Minibinder variants against a Stappiaceae thioesterase domain-containing protein

Our target is a thioesterase domain-containing protein from Stappiaceae: MSEIPTHTENGNTLSLGALPKAAFATLSGLDIFERMMAGELPAPPIMVHSNIRMKEFSEGRAVFTGLPAREFLNPLGTVHGGWISTLIDTALSCAVHTTLQPGEFYTTTTLNVNMVRPLLETSGEVICEGRIVHRGSRLATTEGELRDANGKLIAHGTVSCMILKPS

We start from this minibinder, our first parent sequence: GEAERRIEEIAREVFADFLEDPDIDYRGVLRLFDLLAGLLSPESKEEQLRAKDVFVELYERYGRNMTREEFLRL

Co-folded model of the target and the binder:
């Protein structure tokens, strides 16, 4: 139906799409994010469609922002829990991604989200930080929080993952 | 052989991580084994699923009743 757009901001253009398999094989997770920010590797299209952006990352930590919009409202007129969950899933899963060595891959099973304060279309840009709680050889868990522009807690959650190591 | 060593290594590493991470429950680990297996080639999938069986045996024997350090000494 609709095309997945290339997104340009301040002279920087993001290619949209799935990461090539070779990137996982040859680059660390941090290297992948560096190249995504530089426009050298594609970013997930969901970011543009959901008004979600990478803000910063380091080993075991990822920060994303999101901008609420009318398109994300639930029938009660607050921001849909699915949108909130998308942002939390993104930040908390990417915190695992930042710890990957070349050749490692991962999958997730559990996303827990506790929504503790409503978010409105007019709330302004929100920020979500995800961070490693435990990073073992093959299992990882993360936690994180979504806060509004005034620092008030909107939601928090956890993610759990299993890591595939190269043979 | 070599496949059995890989299978044992996977299971023991997952179990050691499971013991140290209170935020992952037993059923969560089983789901993760299944999800990851679904992404693998048939040969690797078999090894992953056999590793899941070994993990189940470790859980039946020890539960969550020791530290990671205590387990690794066994």

Every structure and every effect on binding here is a computed prediction, not a measurement.

In the F18I variant, predicted recognition of the target is far poorer than in the parent sequence. F18, on the binder's first helix, only grazes target L139, yet with isoleucine there the binder cannot be placed with confidence. So light a contact doesn't explain the loss; perhaps the ring supports the binder's own fold. We keep F18.

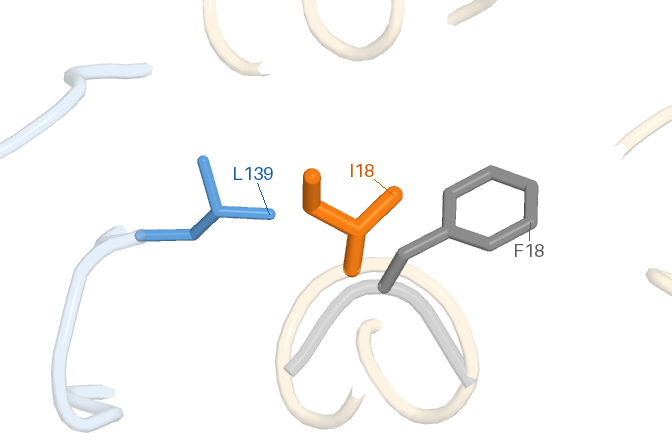
F18I laid onto the parent's pose near target L139, with the old side chain gray, the new one orange and the target blue. The close-ups each come from a single predicted structure, whose polar contacts are dashed; the text follows the consensus of the predictions, so the two can differ.

Think of I10F as a predicted downgrade to binding. I10, also on the first helix, rests against target R138, whose long side chain offers some nonpolar surface. The mutant has no reliable docked position, so we can only suspect that a rigid ring fits there less well. I10 stays.

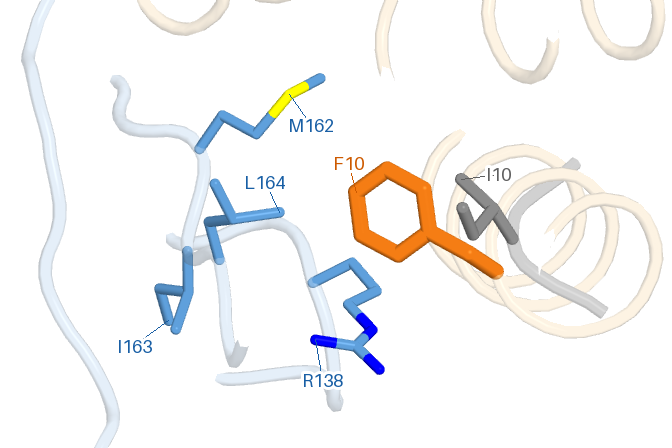
I10F with target R138, M162, I163 and L164.

The modelled complex between the target and the binder bearing L40I is likely looser than with the parent sequence. L40, in the loop after the second helix, leans on target L164, while the mutant's placement is uncertain. Isoleucine is just as large but branches closer to the backbone, which suggests that shape matters here. We hold on to leucine.

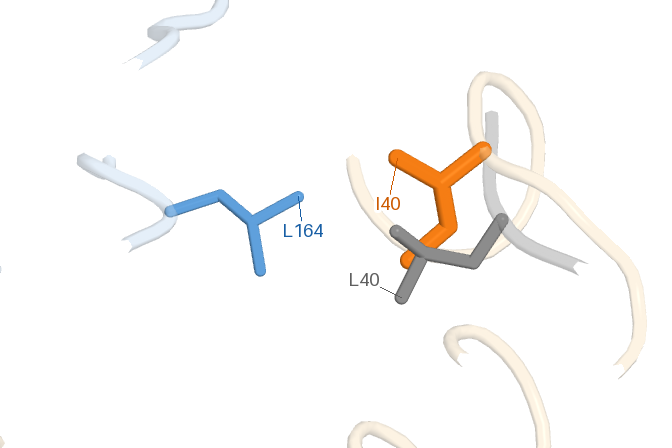
L40I beside target L164.

Honestly, the L32F mutant looks like a step backward in the prediction. From the second helix, L32 nestles against two stretches of the target, T107 to T109 and C161 to M162. No trustworthy arrangement emerges with phenylalanine, possibly because the ring needs more room than these strands allow. The parent sequence stands.

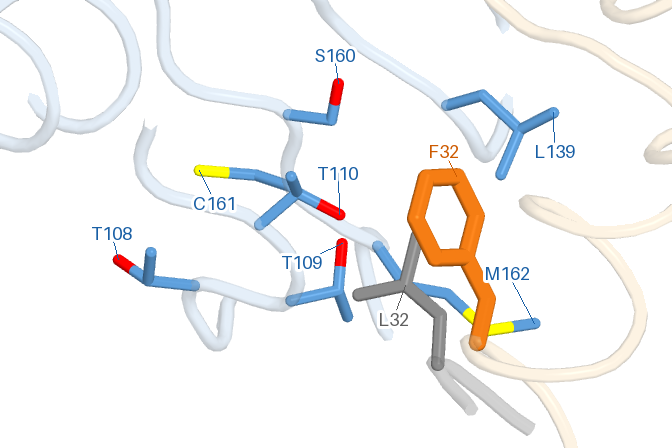
L32F among target T108 to T110, L139 and S160 to M162.

Consider L36T, which is predicted to leave binding about where it is. On the second helix, L36 touches target T107, M162 and L164, and the smaller threonine keeps the latter two. Binder L39 picks up target T107, while binder L32 loses target T107 and T108, and binder R31 loses its hydrogen bond to target T110. Leucine's full bulk seems dispensable, but we don't adopt the change.

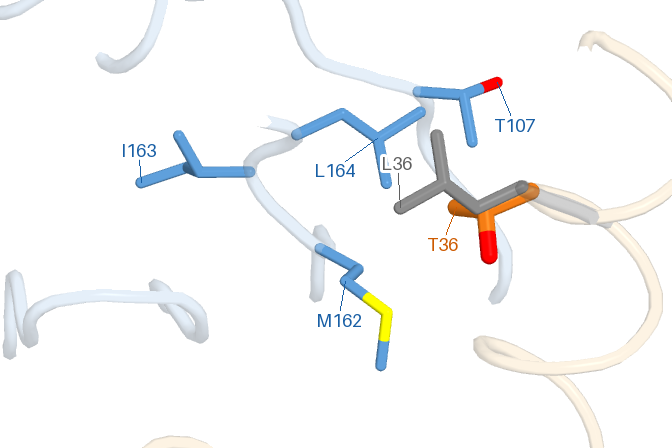
L36T with target T107, M162, I163 and L164.

Together, I10F, D23R and L36H are predicted to be unfavorable for binding. In the parent sequence, I10 meets target R138, the loop residue D23 meets target T141, and L36 meets the patch around target M162. The mutant gives no dependable contacts to compare. I10F already fares worse alone, so we can't judge its companions. All three are set aside.

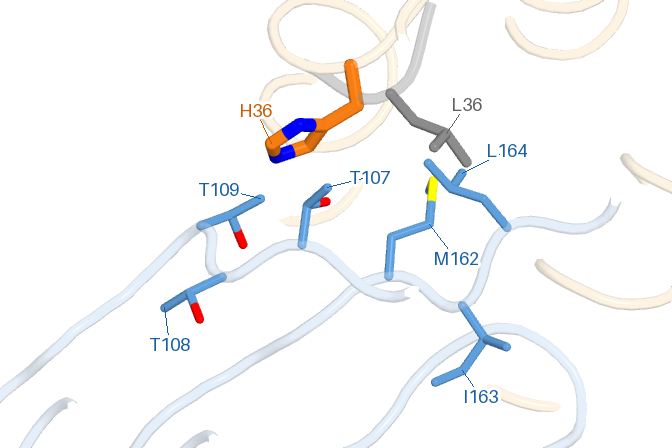
L36H with target T107 to T109 and M162 to L164.

In the L35G variant, computed recognition of the target is about equal to that of the parent sequence. L35, on the second helix, lies against target T109, which glycine hardly reaches. Elsewhere, among other shifts, binder R31 loses a hydrogen bond to target T109 and binder E20 gains one to target H134. Such trades may cancel out. We stay with L35.

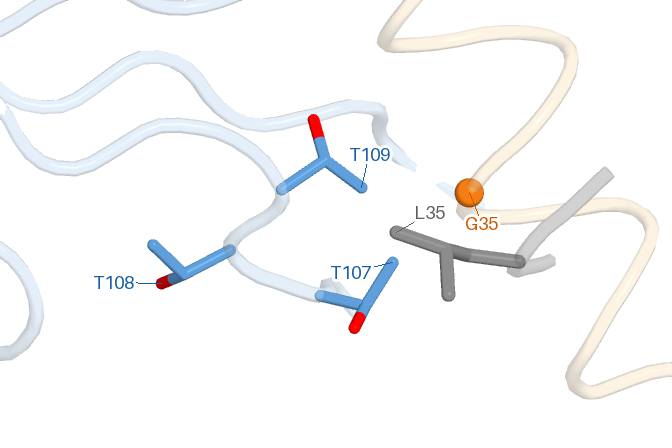
L35G beside target T107, T108 and T109.

Think of I24E as a large downgrade to predicted binding. I24, in the loop between the first two helices, sits against target L139, T141 and S160. With glutamate, no convincing complex appears. A plausible reason is that we lose a hydrophobic contact and ask a charged group to give up its surrounding water. I24 remains.

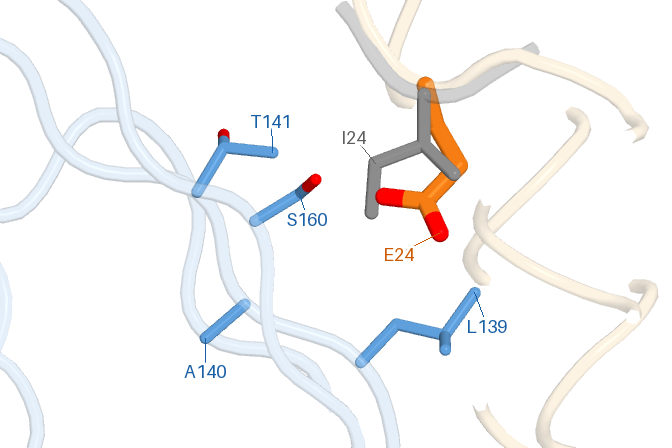
I24E laid onto the parent's pose, with target L139, A140, T141 and S160.

With G28T, L32A and S44F together, the modelled complex is likely tighter than with the parent sequence. On the second helix, G28 only brushes target T109, whereas T28 also brushes target T110 and S160. A32 keeps just target T109 and M162 from leucine's broad footprint. On the third helix, F44 skims target S167, where serine has no lasting contact.

Meanwhile, binder L35 and L39 gain target T107, binder D23 leaves target T141, and binder R31 loses its hydrogen bonds to target T109 and T110. A smaller residue at 32 may let the helix settle differently, but no single substitution can take the credit. This mutant becomes the parent sequence.

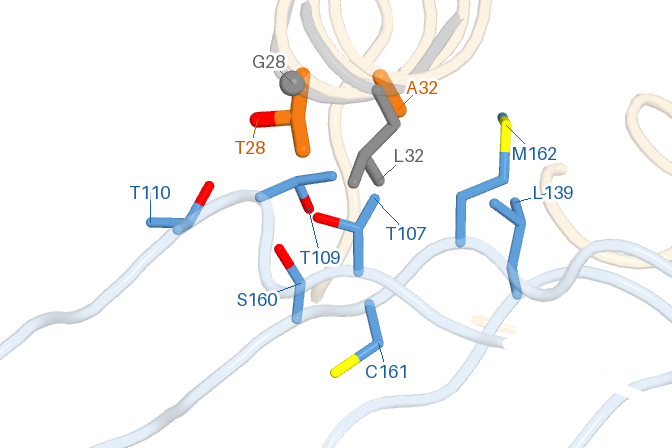
L32A and G28T with target residues including T109, T110, S160 and M162.

Honestly, the D21N mutant looks like a wash for predicted binding. D21, in the binder's first loop, touches target H134 and hydrogen bonds to target T141. Asparagine touches and hydrogen bonds to both. The negative charge seems unnecessary, and the added bond brings no evident benefit. We keep D21.

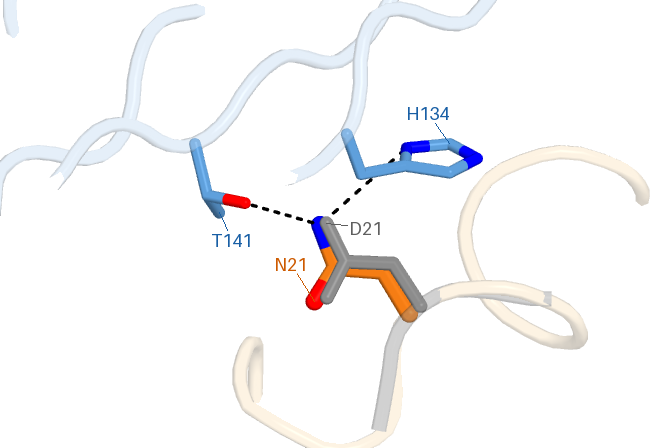
D21N with target H134 and T141.

Consider V14I, L36E and R68F, which together are expected to worsen binding greatly. V14, on the first helix, fits against target R138, L139 and M162, and L36 against target T107 and M162. R68, on the fourth helix, has no persistent partner on the target. The mutant can't be docked reliably. A charge beside methionine or crowding at 14 could be responsible, but we can't separate the three substitutions, and we take none.

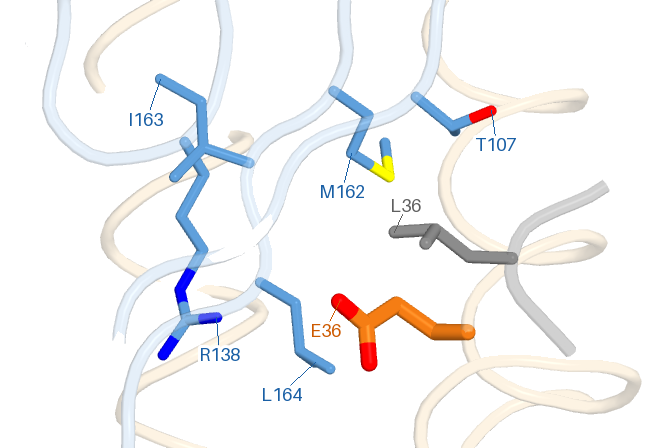
L36E laid onto the parent's pose, with target T107, R138 and M162 to L164.

V29W is predicted to be strongly unfavorable for binding. V29, on the second helix, makes only glancing contact with target L139 and M162, and tryptophan leaves the binder's position unresolved. So large a ring may crowd the interface or the binder's own core; a light contact need not mean spare room. V29 stays.

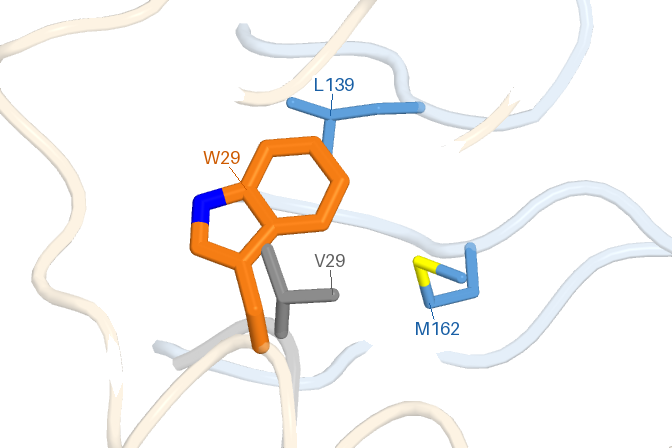
V29W near target L139 and M162.

In the D23R variant, predicted recognition of the target is improved over the parent sequence. By now D23 has no consistent contact, whereas the longer arginine reaches target V133. No salt bridge appears, so reach may matter more than charge. Having seen this substitution in a losing trio, we now see it help alone, in a different background, and we carry it forward.

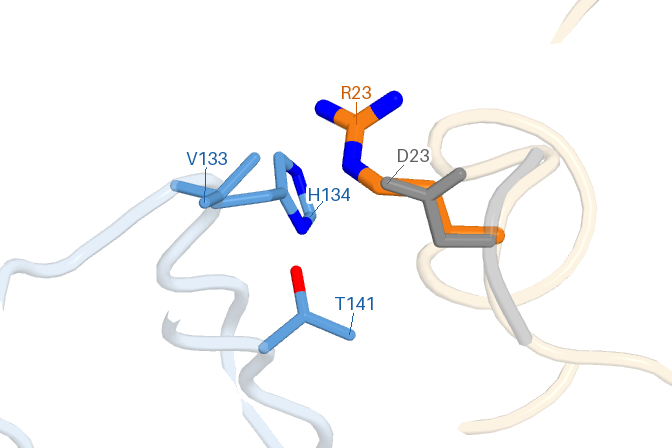
D23R with target V133, H134 and T141.

Think of L40F as a predicted upgrade to binding. In this parent sequence, L40 scarcely meets target L164. Phenylalanine settles against target F105 and P166, and binder F44 gains target L164 and P166. Aromatic rings pair well with other rings, proline included, which may outweigh losses such as the salt bridge from binder E13 to target K165. F40 joins the parent sequence.

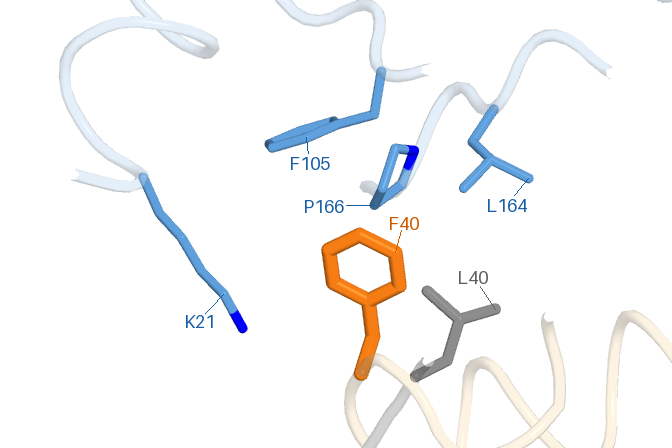
L40F with target K21, F105, L164 and P166.

The modelled complex with the binder bearing A32S is likely no tighter or looser than with the parent sequence. Alanine touches target T109 and M162, and serine retains only M162. With phenylalanine faring poorly here, size may matter more than a little polarity. We retain A32.

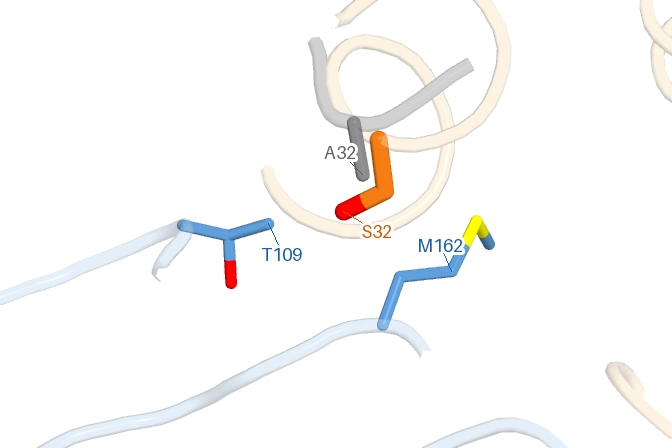
A32S beside target T109 and M162.

Honestly, the L36S mutant looks like a large improvement in predicted binding. L36 now contacts target T107 and L164, and serine keeps only L164, with no new hydrogen bond to the target. The contacts don't explain the gain. A very small side chain may help its neighbors settle, though the neutral result for threonine comes from a different parent sequence, so the comparison is imperfect. We adopt S36.

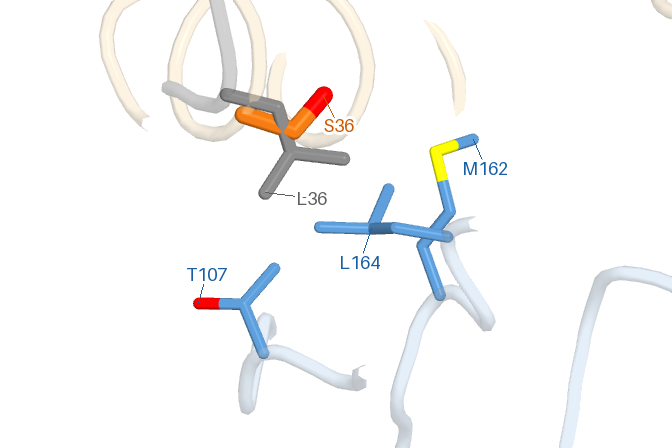
L36S with target T107, M162 and L164.

The best design overall carries D23R, G28T, L32A, L36S, L40F and S44F, has a confidently modelled interface, and is predicted to bind far better than the start: GEAERRIEEIAREVFADFLEDPRIDYRTVLRAFDLSAGLFSPEFKEEQLRAKDVFVELYERYGRNMTREEFLRL

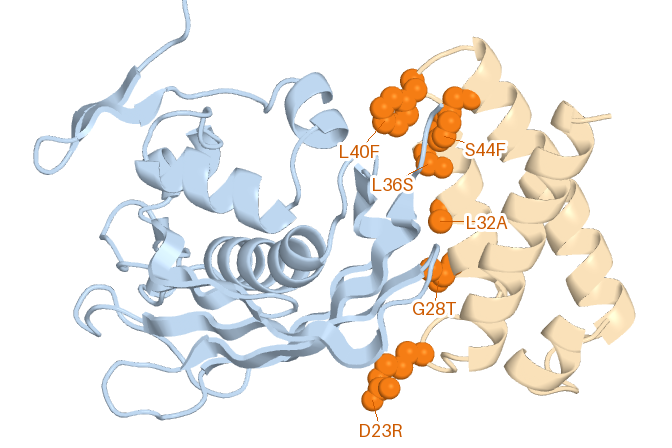
The final complex, with the target pale blue, the binder pale orange and the side chains that differ from the start as orange spheres.

So what does this target want? The predictions favor a binder that covers the strand surface around target L139, M162 and L164 with nonpolar side chains, notably V14, I24 and F33. Polar contacts border that patch. Binder D17 hydrogen bonds to the target backbone from S137 to L139, binder E13 pairs with target R138, and binder D21 hydrogen bonds to target T141, a job asparagine does about as well.

They also favor small side chains on the binder's second helix, alanine or serine at 32 and serine at 36. Farther out, they favor a long arginine at 23 reaching target V133, and an aromatic ring at 40 against target F105 and P166. Binder T28 and F44 contact the target too, though neither is tested alone.

What the predictions tell us to avoid in the binder is a bulky ring at 10, 29 or 32, a negative charge at 24, isoleucine at 40, and trading away F18 for isoleucine, however little that ring seems to touch the target.